# Designing an antibody against ribosomal protein eL14

The target is eL14, a protein of the large ribosomal subunit of *Sulfolobus acidocaldarius*. The site spans strands and loops rich in arginine and lysine, with some hydrophobic and acidic residues among them.

Target sequence: MPAIEIGRICVKTRGREAGKKCVIVDIIDSNFVLVTGPKEINGVKRRRVNILHIEPTDKKVEINKGATDQEVKQAIEQSGLTDFIKEAVKPKIPVI

Starting antibody Fv: VH: EVTLKESGPALVKPTQTLTLTCTFSGFSLTTNERGVGWIRQPPGKALEWLANIFGEELDYYNPSLKNRLTISKDTSKNQVVLTMTNMDPVDTATYYCARVTGESLDVWGQGTMVTVSS VL: DIQMTQSPSSLSASVGDRVTITCLASEDLRLSLAWYQQKPGKAPKLLIYAANKLQSGVPSRFSGSGSGTDYTLTISSLQPEDFATYYCQQDDDGVFTFGGGTKVEIK

Numbering runs sequentially along each chain. Antibody residues are marked heavy or light, and unmarked residues belong to the target. All structures here, and the binding verdicts drawn from them, are computed rather than measured. Each trial mutates the incumbent, the best design so far.

## Trial 1

Light Ser32 hydrogen-bonds to the target's Asn50 and His53. Briefly, what does light S32P do to binding?

Prediction: It improves it, and the mutation is kept. Proline rests against His53, the pose shifts, and light Glu27 gains a salt bridge to Arg16. The new seating may matter more than proline's own contact.

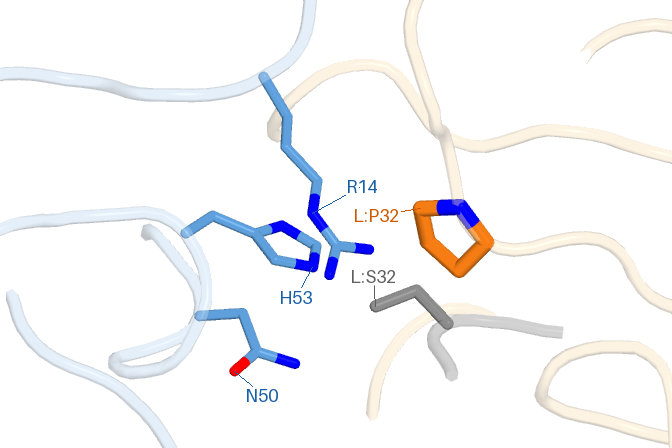
Light S32P is shown with Arg14, Asn50 and His53, with the old side chain gray, the new one orange and target residues blue. Throughout, dashed lines are the polar contacts of just the one model drawn; a bond that most other predictions lack is treated as absent in the text.

## Trial 2

Heavy Tyr60 lies against Arg47 and hydrogen-bonds to Arg48's backbone. Light Arg30 bonds to Thr13 and Arg14, close to the latter's positive charge. What's the verdict on heavy Y60D with light R30G?

Prediction: Favorable, and both carry forward. Heavy Asp60 forms salt bridges with Lys45 and Arg47, while light Gly30 keeps the backbone bond to Arg14. Adding an acid and removing a repelling charge both plausibly suit this basic surface.

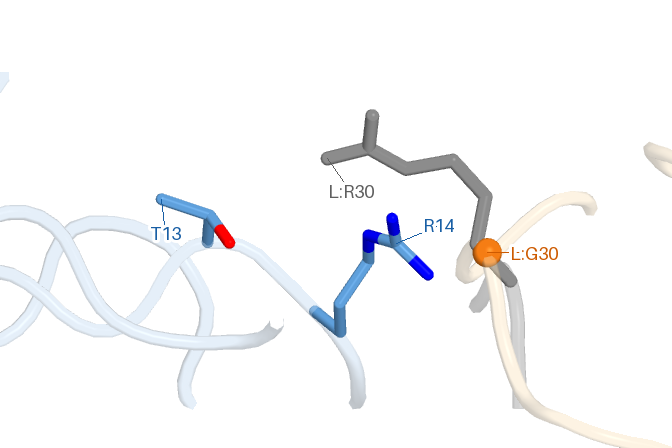
Light R30G is shown with Thr13 and Arg14.

## Trial 3

Heavy Asn32 touches Ile28 and Arg48, and heavy Phe54 also meets Arg48. Light Asp92 and light Asp93 form salt bridges with Arg16 and Lys12, respectively. Would heavy N32F and F54D with light D92E and D93W make a stronger or weaker binder?

Prediction: Far weaker, so the incumbent stays. The variant cannot be placed reliably, leaving no contacts to explain the loss.

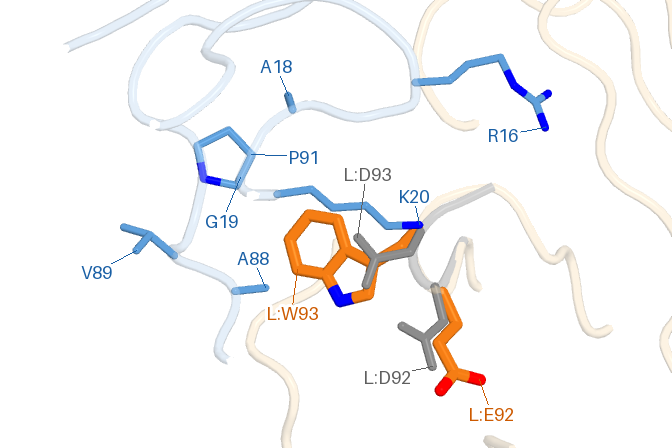
Light D93W and D92E appear with Arg16, Lys20 and nearby residues, the old binder overlaid on the new pose.

## Trial 4

Heavy Asn32 touches Ile28 and Arg48, while heavy Glu33 sits near the like-charged Asp29. Light Leu29 contacts Gly15, and light Leu33 has no steady partner. Do heavy N32L and E33S with light L29R and L33A tighten the hold?

Prediction: Seemingly yes, slightly, and this becomes the incumbent. Heavy Leu32 nestles against hydrophobic Ile28 and Leu34, and heavy Ser33 removes the charge beside Asp29. Light Arg29 keeps the backbone bond with Gly15 and also reaches Arg16, while light Ala33 stays unengaged. Heavy Glu56 gains a salt bridge to Arg46. Better packing and less repulsion may each contribute.

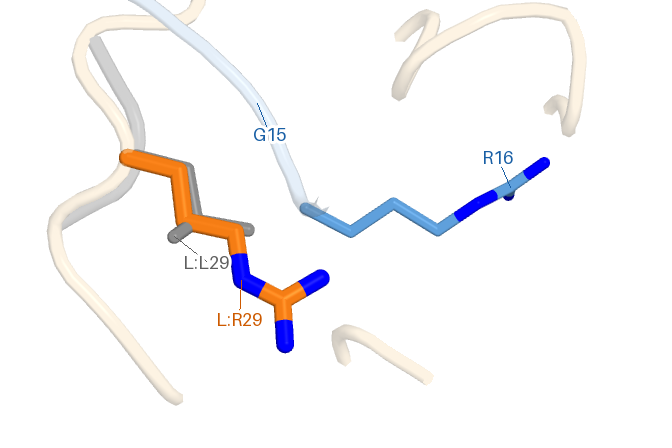
Light L29R is shown with Gly15 and Arg16.

## Trial 5

Light Asp28 grazes Ile93. Light Asp93 forms a salt bridge with Lys12 and hydrogen bonds with Arg16, Glu17 and Arg47. Do light D28L and D93Y make a weaker binder?

Prediction: Yes, far weaker, and both are dropped. Light Leu28 finds no lasting contact. Light Tyr93 lies against Lys12, Arg14, Val49 and His53, but this packing probably cannot replace aspartate's charge pairing.

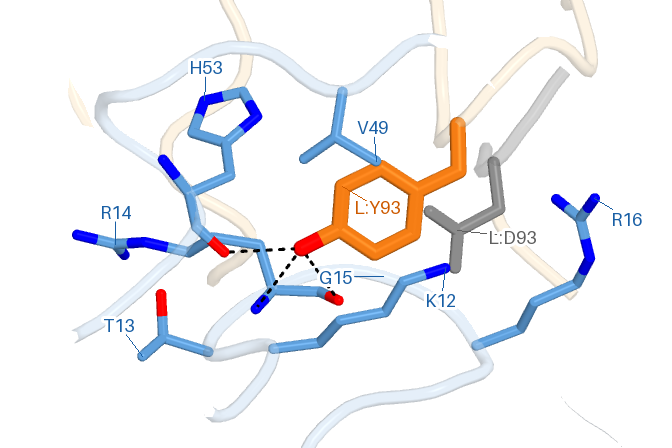
Light D93Y is shown with Lys12, Thr13 through Arg16, Val49 and His53.

## Trial 6

Heavy Asp60 pairs with Lys45 and Arg47. In short, how does heavy D60Y affect binding?

Prediction: It impairs it, so aspartate stays. Tyrosine recovers its bond to Arg48's backbone but gives up the salt bridges. This lone reversal shows that the position matters in the model, most likely through its negative charge.

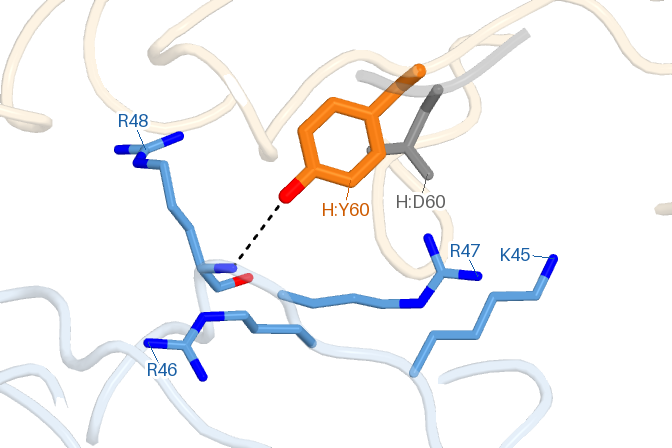
Heavy D60Y is shown with Lys45, Arg46, Arg47 and Arg48.

## Trial 7

Light Pro32 now only brushes His53. What's the binding verdict on light P32S?

Prediction: No real change, and the incumbent keeps proline. Serine does not regain its original hydrogen bonds. Proline's earlier advantage apparently depends on the surrounding residues, which have since changed.

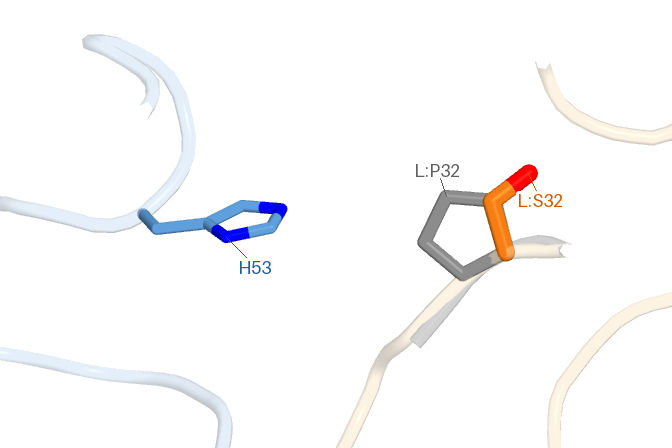
Light P32S is shown with His53.

## Trial 8

Heavy Glu56 pairs with Arg46, and heavy Thr101 has no stable contact. Light Arg29 and light Val95 both lean on Arg16. With heavy E56D and T101P plus light R29I and V95A, would you expect stronger or weaker binding?

Prediction: Much weaker, and none is kept. Heavy Asp56 and heavy Pro101 merely skim the target. Light Ile29 retains the Gly15 backbone bond, but neither it nor light Ala95 holds Arg16. Losses at both Arg46 and Arg16 may add up.

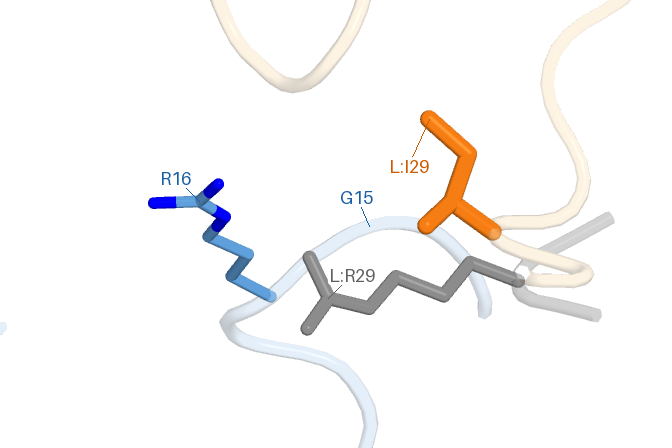
Light R29I is shown with Gly15 and Arg16.

## Trial 9

Heavy Leu32 meets Ile28, Leu34 and Arg48, and heavy Glu56 pairs with Arg46. Light Arg29 bonds to Gly15 and, like light Val95, touches Arg16. Do heavy L32N and E56D with light R29V and V95A grip more tightly?

Prediction: Seemingly not; the grip loosens greatly and the incumbent stands. In a shifted pose, heavy Asp56 keeps the salt bridge, but the other new residues make only glancing contact. Lost packing and backbone bonds are a likely cause.

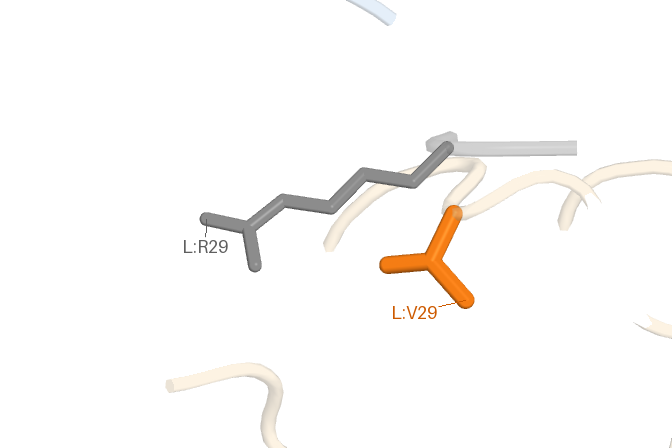
Light R29V appears with the old binder overlaid on the new pose and no target residue near enough to draw.

## Trial 10

Heavy Leu32 covers Ile28 and Leu34, and heavy Asp60 pairs with Lys45 and Arg47. Light Gly30 bonds to Arg14, and light Val95 touches Arg16. Do heavy L32N and D60Y with light G30N and V95A weaken binding?

Prediction: Yes, and the set is discarded. Heavy Asn32 loses Leu34, heavy Tyr60 loses the salt bridges, light Asn30 trades its backbone bond for packing, and light Ala95 hardly reaches Arg16. Heavy D60Y is unfavorable alone, so it could explain much of this.

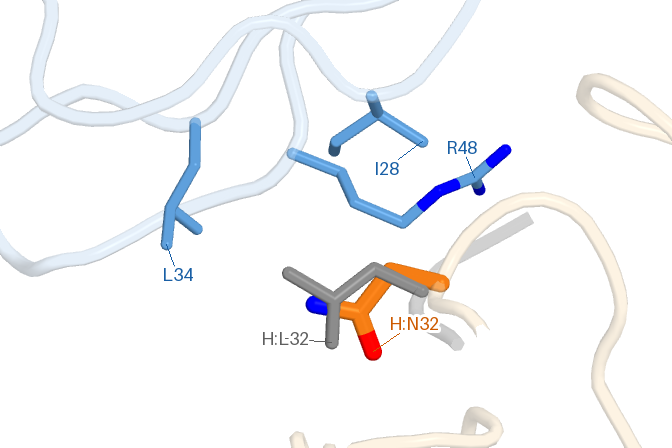
Heavy L32N is shown with Ile28, Leu34 and Arg48.

## Trial 11

Heavy Phe54 rests on Arg48, while heavy Asp60 bridges Lys45 and Arg47. Briefly, what do heavy F54E and D60T do to binding?

Prediction: They impair it, and neither carries forward. Heavy Glu54 forms salt bridges with Arg47 and Arg48, and heavy Thr60 touches Arg47, but the pairings with Lys45 and Arg46 disappear. Net charge is unchanged, which suggests that an acid's placement matters.

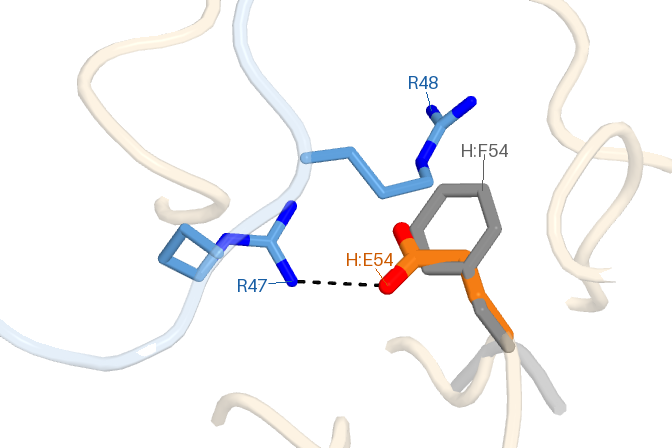
Heavy F54E is shown with Arg47 and Arg48.

## Trial 12

Heavy Glu56 pairs with Arg46 and light Asp93 with Lys12, while light Asp92 and light Val95 contact Arg16. What's the verdict on heavy E56W with light D92M, D93W and V95Y?

Prediction: Strongly unfavorable, so the incumbent remains. No dependable pose emerges. Replacing acids with bulky neutral groups plausibly suits this basic site poorly, but there are no trustworthy contacts to confirm it.

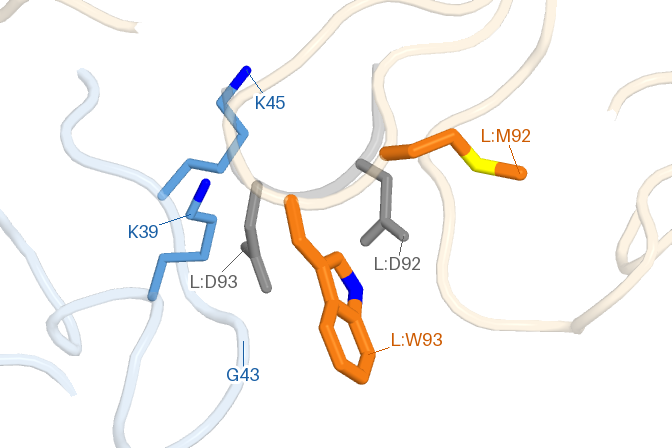
Light D93W and D92M appear with Lys39, Gly43 and Lys45, the old binder overlaid on the new pose.

## Trial 13

Heavy Phe54 contacts Arg48, and light Arg29 lies along Gly15 and Arg16. If heavy F54W and light R29I were made, would the binder be stronger or weaker?

Prediction: Far weaker, and both are set aside. Tryptophan still meets Arg48. Isoleucine touches Gly15 but loses the backbone bond and the Arg16 contact, and heavy Glu56 loses its salt bridge. Either the larger ring or the branched isoleucine could be disturbing the fit.

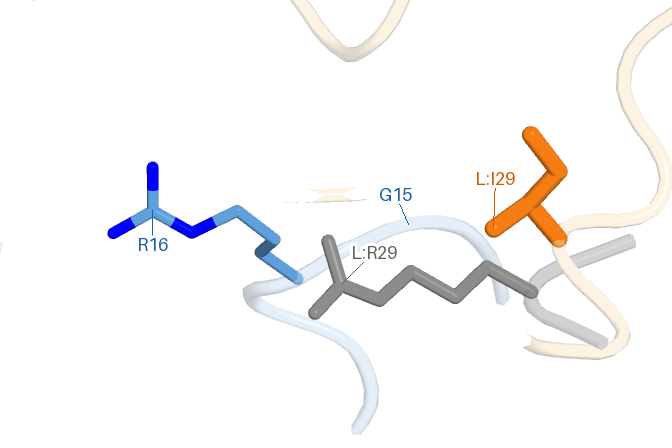
Light R29I is shown beside Gly15 and Arg16.

## Trial 14

Heavy Leu32 covers Ile28 and Leu34. Light Arg29 and light Gly30 bond through their backbones to Gly15 and Arg14, while light Ala51 has no regular partner. Does a variant with heavy L32N and light R29V, G30N and A51D hold on more tightly?

Prediction: Seemingly not; its hold is much looser, and the incumbent stays. The pose moves, heavy Asn32 bonds to Asp26, and light Asp51 remains unengaged. Light Val29 and light Asn30 still touch the target loop but lose their backbone bonds, which may help anchor it.

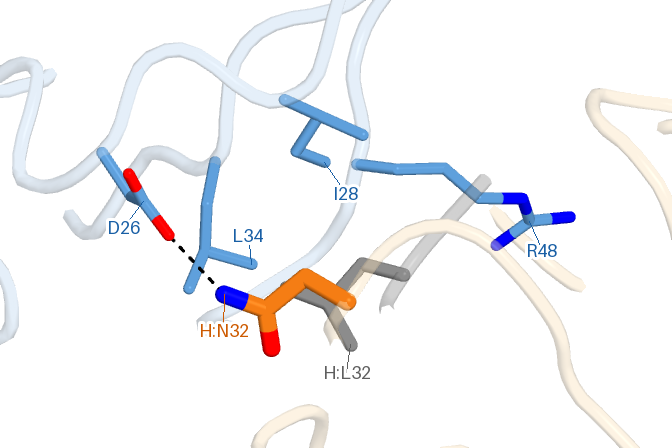
Heavy L32N is shown with Asp26, Ile28, Leu34 and Arg48.

## Trial 15

Heavy Leu32 touches Ile28 and Leu34, and its backbone bonds to Arg48. The backbone of heavy Asp59 bonds to Lys45. Do heavy L32G and D59E make a weaker binder?

Prediction: No, binding is about the same, and the incumbent is retained. Both backbone bonds survive. Leucine's packing and the salt bridge from heavy Glu56 to Arg46 vanish, suggesting that neither is essential.

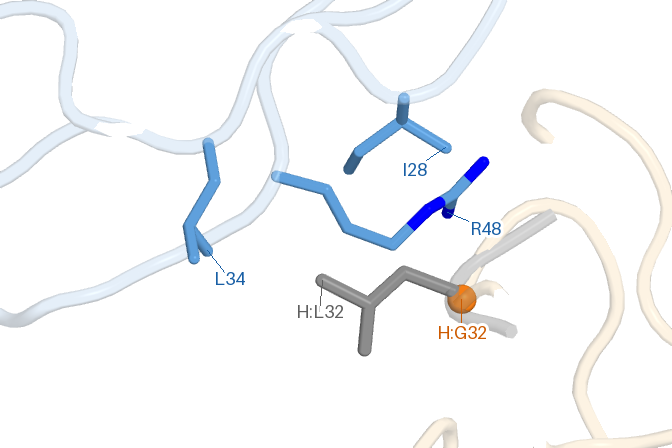
Heavy L32G is shown with Ile28, Leu34 and Arg48.

## Trial 16

Heavy Glu56 and heavy Leu58 engage Arg46, while light Arg29 and light Val95 meet Arg16. In brief, how do heavy E56D and L58P with light R29I and V95A affect binding?

Prediction: They impair it severely, and none is adopted. Heavy Asp56, heavy Pro58 and light Ile29 preserve their predecessors' main contacts, so those contacts explain little. Light Ala95 loses Arg16, however, and the pose shifts, with heavy-chain backbone bonds to Lys45 and Arg48 broken. These losses may be responsible.

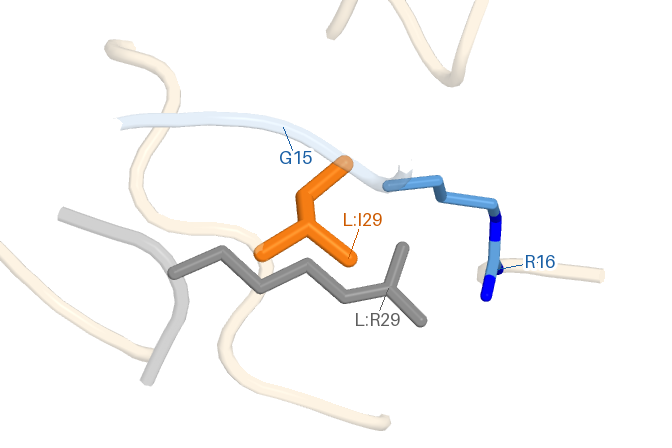
Light R29I is shown near Gly15 and Arg16.

## What the predictions favor

The best design comes from trial 4 and carries heavy N32L, E33S and Y60D with light L29R, R30G, S32P and L33A. It is predicted to bind far better than the starting antibody, through a confidently modelled interface.

Final design: VH: EVTLKESGPALVKPTQTLTLTCTFSGFSLTTLSRGVGWIRQPPGKALEWLANIFGEELDDYNPSLKNRLTISKDTSKNQVVLTMTNMDPVDTATYYCARVTGESLDVWGQGTMVTVSS VL: DIQMTQSPSSLSASVGDRVTITCLASEDRGLPAAWYQQKPGKAPKLLIYAANKLQSGVPSRFSGSGSGTDYTLTISSLQPEDFATYYCQQDDDGVFTFGGGTKVEIK

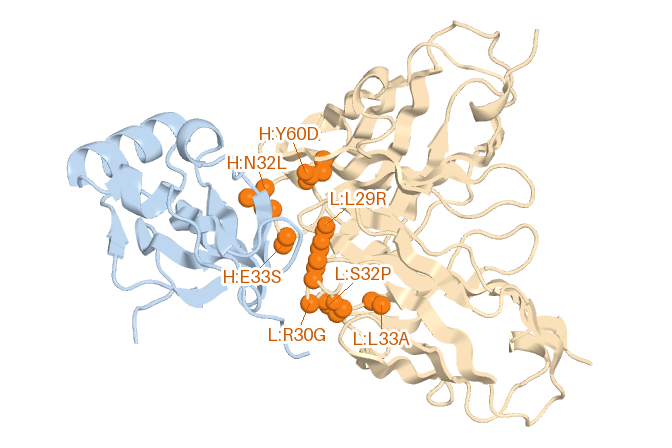
The final complex shows the target in pale blue and the binder in pale orange, with mutated side chains as orange spheres.

The predictions favor well-placed acids facing the target's basic residues. Heavy Asp60, paired with Lys45 and Arg47, has the most direct support. Light Asp93 beside Lys12 also appears important, although it is never mutated alone.

Along the loop from Arg14 to Arg16, they favor backbone bonds from light Arg29 and the small light Gly30, with packing from light Asp92 and light Val95. Heavy Phe54 supplies a ring against Arg48. Support for these choices comes only from combined mutations. Heavy positions 32 and 59 seem more tolerant when their backbone bonds persist, and light position 32 accepts proline or serine in the final design.

The predictions argue against removing the acid at heavy 60. More tentatively, they argue against large aromatics at light 93, isoleucine or valine at light 29, and alanine at light 95.